# Mutating an antibody Fv against a MarR-type protein

The surface covered by the binder was mostly helical, with a short loop and a little strand beside it. It was rich in glutamate, interspersed with hydrophobic and basic side chains. It belonged to an HTH marR-type domain-containing protein from a Marinimicrobia bacterium.

Target sequence: MYITNMQYSEFLFQLFFNLKALYQKNLNIPNISFQQALTLAIIDESGLKMSRLSKMLGIDNSTTTRLIDGLEKKGLVRRRRDDFDSRSLKVFLTNDGEKIYTSIELQLEEISFEIEKQLNKKNREQIVEAGIALNWALSKKLYK

Starting Fv: VH: DVQLKQSGPGLVQPSQSLSITCTVSGFSFFFLTIHWVRQSPGKGLEWLGVIRSRSTTYYNAAFISRLTISKDNSKSQVFFKMNSLQANDTGIYYCGRKIYKYGIAYWGQGTSVTVSS VL: DIQMTQTTSSLSASLGDRVTISCRASQDIDNNLNWYQQKPDGTVKLLIYYTDILQSGVPSRFSGSGSGTDYSLTISNLEQEDIATYFCQQSKLYPFTFGGGTKLEIK

Backbone model:
């Protein structure tokens, strides 16, 4: 079986869809959509500004507000004015939100472990090295 | 490259507190779980406790009354503090990074602690 | 608490030998068993996790096996650099616990 001469565009898109499908299939939180689970997973312990949340999710401010409205209605998040800038709102997890976060964290770790089990030792080492370089490049494009 | 660097005093007088800082580099602090383990001549390797990514802590019951683990995400630092040290607390104290079902894959260099009589 | 027992505290073997180190848990740990190598200078390194998965950078002469309560570490074709103490550790339930260690020496 050959995997030779794969273009970066093919590689990146195939990797994205495979990861997306795996997370959607295996990240299973009752009454929580996949997008809601991703949103809960990125809210920092010290809170996250609404504008930063939009940027990290890659969606606009109105969509972010609607997502947070839904999560607040479920009692999983709350909004509070920033201690250092009263004009901006930060989003925090509630106690129930923290329980859901813990479940998400464990499920993400399990998915990663199951992927690693499918790889031989040589490939695991090579993928980690390459993955660090790839993540650095992705971060540069996302946050510049 | 992931590294855990430990700092703190190596010589402690009885009844004093031990403080060790574990600085994590080469990795995102997201989902970071740090375990603490010590090795003593009398008891070998002992797991002391863990701090998870959301600052939730679990302690070995033998140490819970005098051990505090905390962290500062902005500095990528985890803090270990143990009070009321006695001679049998002499040993090497390690911080280590463990991910779910993985072992402790990344170890600090260790902090040799001697509790003088 | 789950007790971990390594009944052999030290072993002597020759270069090129095949060595097996045993570890037993006081209850079923569902393959949540890790192996560590501690060199004489105190450096600790993960060798194997989840019973039989080799950690990155570990030579293939190391292997693990077992299930339930009984686990083992095998070193084939023993080399000088393998002089160390080997510890098993369960990670199923807090508090995580270690075996007493097996010191490996080369004749």
């Amino acid at each position: 079986m050959y995997i030779t001469n794969m273009q970066y565009s093919e590689f990146l898109f195939q990797l994205f869809f495979n990861l997306k499908a795996l997370y959607q299939k295996n990240l299973n939180i009752p009454n929580i959509s996949f997008q809601q689970a991703l949103t809960l997973a990125i809210i920092d312990e010290s809170g996250l500004k609404m504008s930063r949340l939009s940027k990290m999710l890659g969606i606009d401010n109105s969509t972010t507000t609607r997502l947070i409205d839904g999560l607040e209605k479920k009692g999983l998040v709350r909004r509070r004015r920033d201690d250092f800038d009263s004009r901006s709102l930060k989003v925090f997890l509630t106690n129930d939100g923290e329980k859901i976060y813990t479940s998400i964290e464990l499920q993400l770790e399990e998915i990663s472990f199951e992927i690693e089990k499918q790889l031989n030792k040589k490939n695991r080492e090579q993928i980690v090295e390459a993955g660090i370089a790839l993540n650095w490049a992705l971060s540069k494009k996302l946050y510049k | 490259d992931v590294q855990l660097k430990q700092s703190g005093p190596g010589l402690v007088q009885p009844s004093q507190s031990l403080s060790i800082t574990c600085t994590v580099s080469g990795f995102s602090f997201f989902f970071l779980t740090i375990h603490w383990v010590r090795q003593s001549p009398g008891k070998g390797l002992e797991w002391l406790g863990v701090i998870r990514s959301r600052s939730t802590t679990y302690y070995n019951a033998a140490f819970i009354s005098r051990l505090t683990i905390s962290k500062d995400n902005s500095k990528s630092q985890v803090f270990f503090k143990m009070n009321s040290l006695q001679a049998n607390d002499t040993g090497i104290y390690y911080c280590g990074r463990k991910i779910y079902k993985y072992g402790i894959a990344y170890w600090g260099q260790g902090t040799s602690v001697t509790v003088s009589s | 608490d789950i007790q971990m027992t390594q009944t052999t505290s030290s072993l002597s073997a020759s270069l090129g030998d095949r060595v097996t180190i045993s570890c037993r848990a006081s209850q079923d740990i569902d393959n949540n068993l890790n192996w560590y190598q501690q060199k004489p200078d105190g450096t600790v390194k993960l060798l194997i996790y989840y019973t039989d998965i080799l950690q990155s950078g570990v030579p293939s002469r190391f292997s693990g096996s077992g299930s339930g309560t009984d686990y083992s570490l095998t070193i084939s074709n023993l080399e000088q650099e393998d002089i160390a103490t080997y510890f098993c550790q369960q990670s199923k339930l807090y508090p995580f616990t270690f075996g007493g260690g097996t010191k490996l020496e080369i004749k």

All structures and outcomes here were computed by structure prediction, and real binding may differ. Residues are numbered sequentially along each chain, not by an antibody scheme. Each round mutated the template, meaning the best design up to that point. The starting Fv had no reliable pose on the target.

## Round 1: VH T33->Q

With VH T33->Q in CDR-H1, binding was predicted to strengthen. The Fv now adopted a credible pose, although the glutamine only grazed target E109. So slight a contact did not explain the gain, and the longer side chain may have acted indirectly. The mutant became the template.

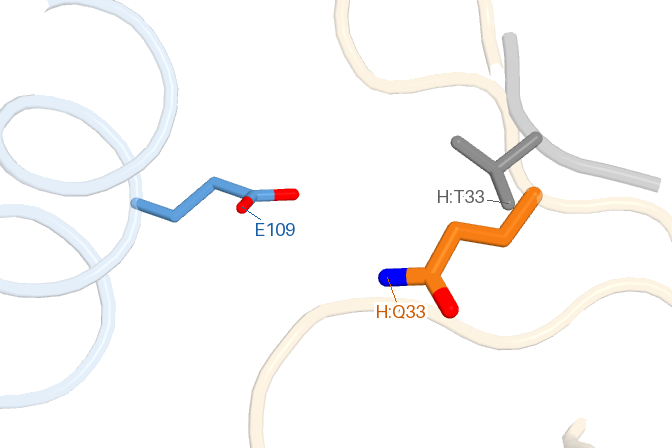
VH T33->Q beside target E109, with the old side chain gray, the new one orange and target residues blue. In every panel, a dashed line is a polar contact in that particular model; a bond that most other predictions lack is treated as absent in the text.

## Round 2: VH R54->Y

VH R54->Y in CDR-H2 was a probable impairment. The arginine had formed a salt bridge with target E98, hydrogen-bonded to the backbone of target I43 and lain against target E45, L93 and Y101. With tyrosine, no dependable pose remained. A neutral ring presumably could not replace a flexible cation reaching several partners. The template was unchanged.

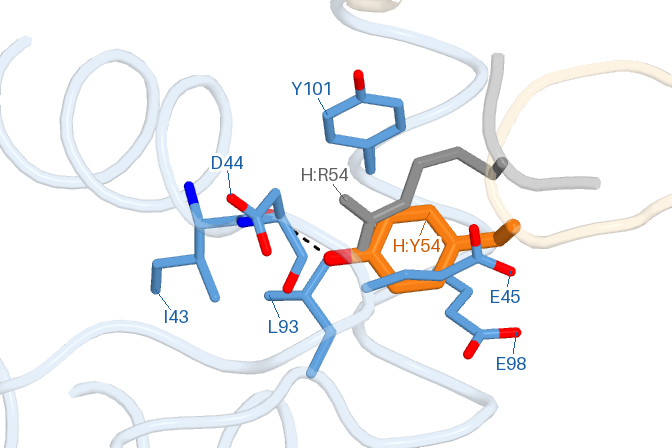
VH R54->Y with target I43, D44, E45, L93, E98 and Y101.

## Round 3: VH R52->A

The predicted effect of VH R52->A on binding was negative. This CDR-H2 arginine had formed salt bridges with target E105 and E109, one helical turn apart. Alanine offered neither charge nor reach, which probably explained why the pose became uncertain. Arginine was retained.

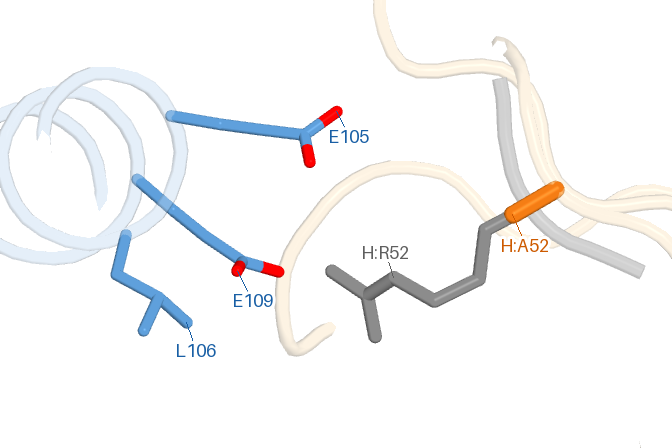
VH R52->A with target E105, L106 and E109.

## Round 4: VH F31->V

VH F31->V in CDR-H1 was likely a setback. The phenylalanine had rested on target E105, L108 and E109, while its backbone hydrogen-bonded to E105. The valine mutant had no convincing pose and was dropped. Though hydrophobic, valine was perhaps too small to cover the leucine and the glutamates' aliphatic stems.

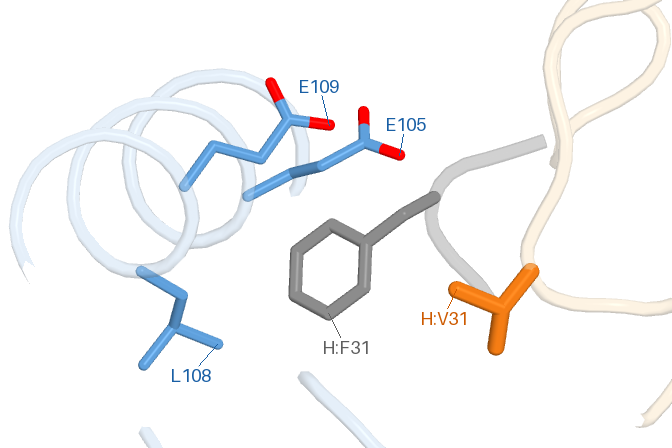
VH F31->V with target E105, L108 and E109.

## Round 5: VL L54->E

When VL L54->E was applied in CDR-L2, binding was expected to tighten. Leucine had leaned on target K121 and made a backbone hydrogen bond to target R124. Glutamate kept the K121 packing and added a salt bridge to it, although the R124 bond was not seen in this model. Charge complementarity at this basic edge of the site plausibly supplied the gain, and the mutation entered the template.

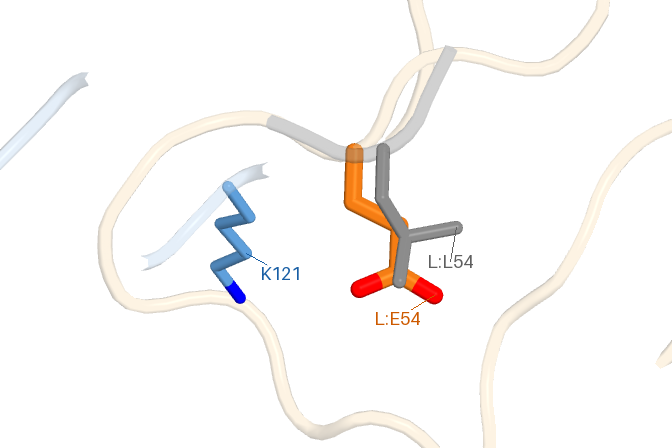
VL L54->E beside target K121.

## Round 6: VH Y102->R

VH Y102->R in CDR-H3 was a probable improvement. Tyrosine had packed against target E116 and hydrogen-bonded to it, whereas arginine formed a salt bridge. The carboxylate seemed to prefer a charged partner here to a neutral donor. This mutation was also carried forward.

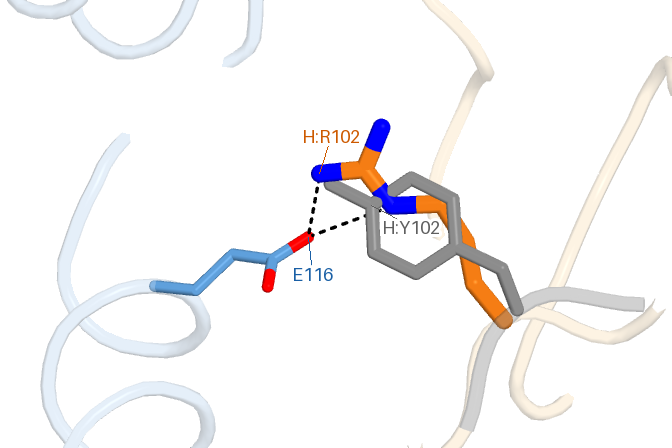
VH Y102->R beside target E116.

## Round 7: VL Y50->G

The computed effect of VL Y50->G in CDR-L2 was strongly negative. Tyrosine had packed against target F113, but glycine made no lasting contact. VL I53 also lost its packing on F113, and VL Y49 its packing on target E116, suggesting that the ring had supported its neighbors. A new salt bridge between VH K101 and target E110 did not compensate, and the template stood.

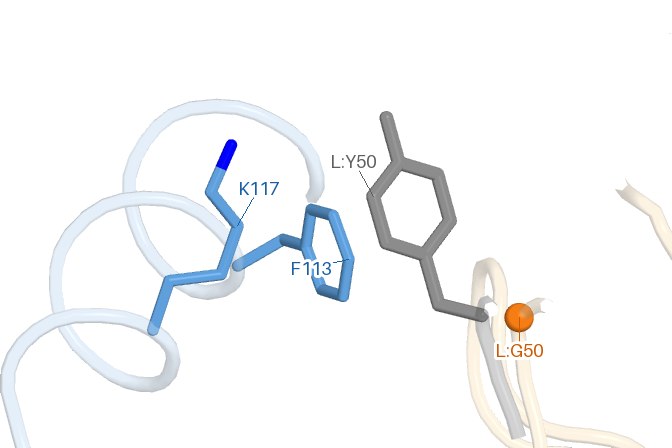
VL Y50->G with target F113 and K117.

## Round 8: VH F31->R

VH F31->R was likely a major setback. Arginine gave up the phenylalanine's packing on target E105, L108 and E109 and instead hydrogen-bonded to the backbone of target A41. VH R52 also lost its salt bridge to target E109. Despite the nearby acids, this position appeared to need a broad nonpolar face more than a charge, so phenylalanine stayed.

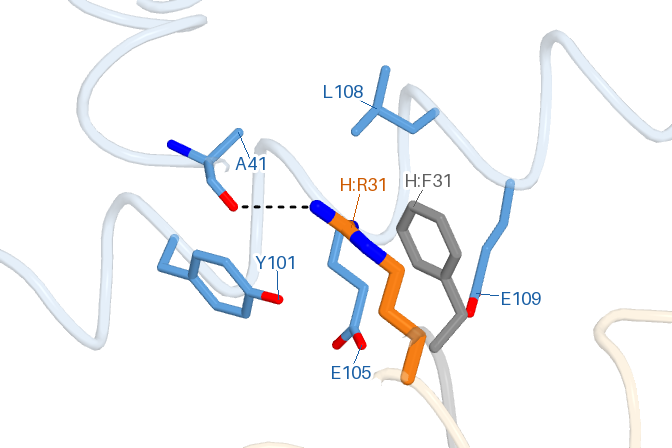
VH F31->R with target A41, Y101, E105, L108 and E109.

## Round 9: VH S53->G

With VH S53->G in CDR-H2, predicted binding remained about the same. Serine's hydrogen bond to target E105 disappeared, and glycine merely brushed target E45. The bond may have been dispensable because VH R52 and F31 also engaged E105. The template kept serine.

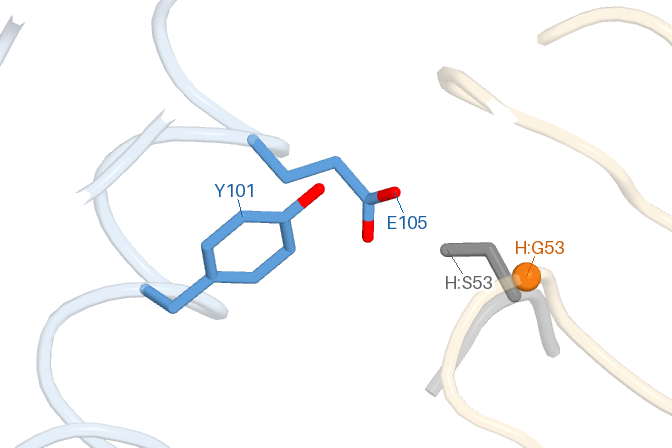
VH S53->G with target Y101 and E105.

## Round 10: VH F31->K

VH F31->K was a probable impairment. Lysine found no stable partner in place of the packing on target E105, L108 and E109, and the salt bridge from VH R52 to target E109 was again lost. Together with valine and arginine, this suggested that neither a small hydrophobe nor a long cation could stand in for the ring. The mutation was discarded.

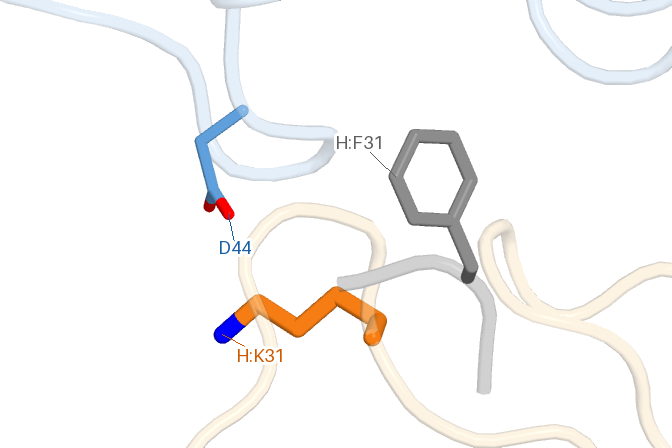
VH F31->K near target D44, with the old binder laid onto the new pose.

## Round 11: VL Y50->S

The modelled effect of VL Y50->S on binding was negative. Serine scarcely reached target F113, where tyrosine had packed. VH F30 gained contact with target I42, and VH K101 paired with target E110, but neither made up the difference. As with glycine, the missing aromatic surface was the likely cause, and tyrosine remained.

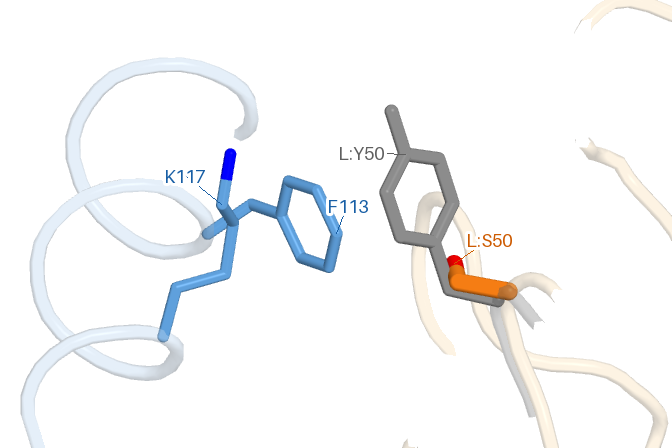
VL Y50->S with target F113 and K117.

## Round 12: VH F29->H / VL D52->S

VH F29->H / VL D52->S was likely an improvement. In CDR-H1, phenylalanine had made no persistent contact, whereas histidine packed against target D44 and hydrogen-bonded to it, as a polar ring can with a carboxylate. Neighboring VH F30 gained packing on target I42. VL position 52, in CDR-L2, had no stable contact before or after, though removing an acid near an acidic target could have helped. Neither mutation was tested alone, so the credit could not be divided. Both joined the template.

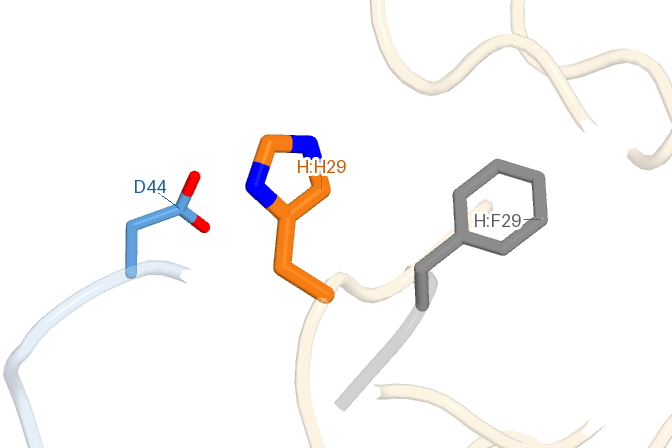
VH F29->H beside target D44.

## Round 13: VH R52->I

When VH R52->I was applied, binding was expected to weaken. In this template the arginine formed a salt bridge with target E105, while isoleucine held no contact. A new hydrogen bond from VH N73 to target E45 did not offset the loss. Like alanine, isoleucine presumably fell short for lack of charge and reach, and it was not kept.

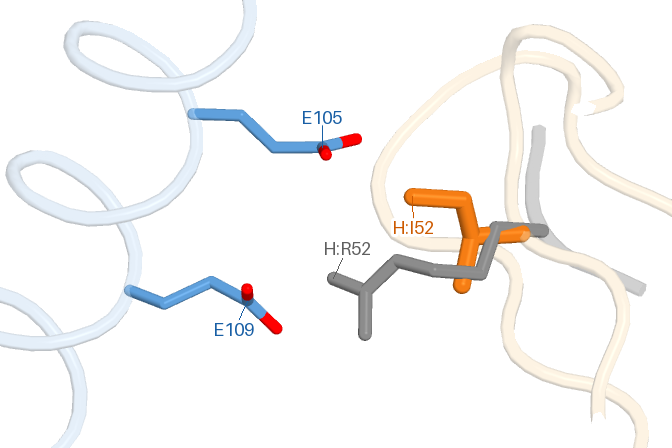
VH R52->I with target E105 and E109.

## Round 14: VL Y49->Q

VL Y49->Q, in the framework next to CDR-L2, was a probable severe impairment. Tyrosine had both packed against and hydrogen-bonded to target E116, and glutamine did neither. VH Y100 also lost its packing on target F113, although VH R102 gained some there and VH K101 paired with target E110. The rigid ring may have organized this region in a way that a flexible amide could not. The template was retained.

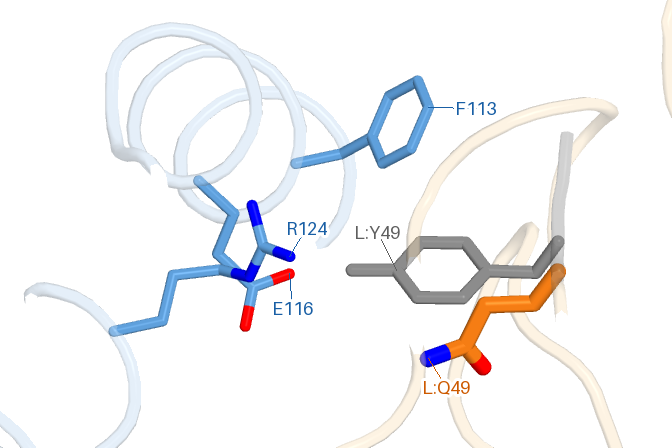
VL Y49->Q with target F113, E116 and R124.

## The final design

The best design was the round 12 template, carrying VH F29->H / T33->Q / Y102->R and VL D52->S / L54->E. It had a confidently modelled interface and was predicted to bind far better than the starting Fv.

Final Fv: VH: DVQLKQSGPGLVQPSQSLSITCTVSGFSHFFLQIHWVRQSPGKGLEWLGVIRSRSTTYYNAAFISRLTISKDNSKSQVFFKMNSLQANDTGIYYCGRKIYKRGIAYWGQGTSVTVSS VL: DIQMTQTTSSLSASLGDRVTISCRASQDIDNNLNWYQQKPDGTVKLLIYYTSIEQSGVPSRFSGSGSGTDYSLTISNLEQEDIATYFCQQSKLYPFTFGGGTKLEIK

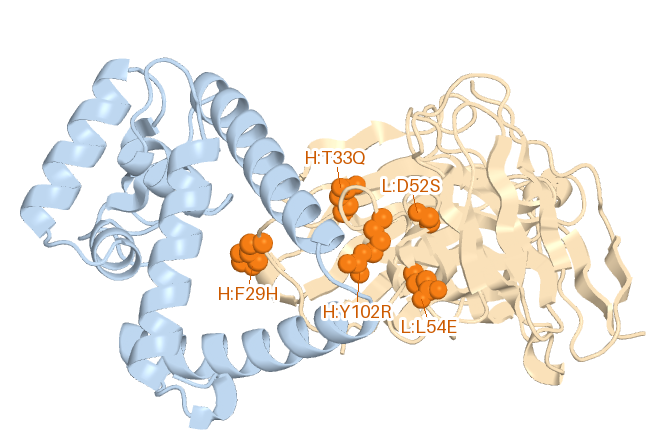
The whole final complex, with the target pale blue, the binder pale orange and side chains differing from the start as orange spheres.

## What the target wanted from a binder

The predictions favored charges matched to local partners: arginines at VH 52, 54 and 102 facing target E105, E98 and E116, and glutamate at VL 54 facing target K121. They equally favored aromatic rings along the helical face, with VH F31 over target L108, VL Y50 on target F113 and VL Y49 on target E116. VH Y100, never mutated, spanned target L106, E109, E110 and F113.

The favored design also had VH H29 at target D44, as part of a pair with VL S52, and VH Q33, whose benefit remained unexplained. The hydroxyl of VH S53 appeared optional.

The predictions argued against shrinking the rings at VH 31, VL 49 and VL 50, neutralizing VH R52 or R54, or placing a cation at VH 31 simply because acids lay nearby. A new salt bridge elsewhere did not repay the loss of aromatic packing.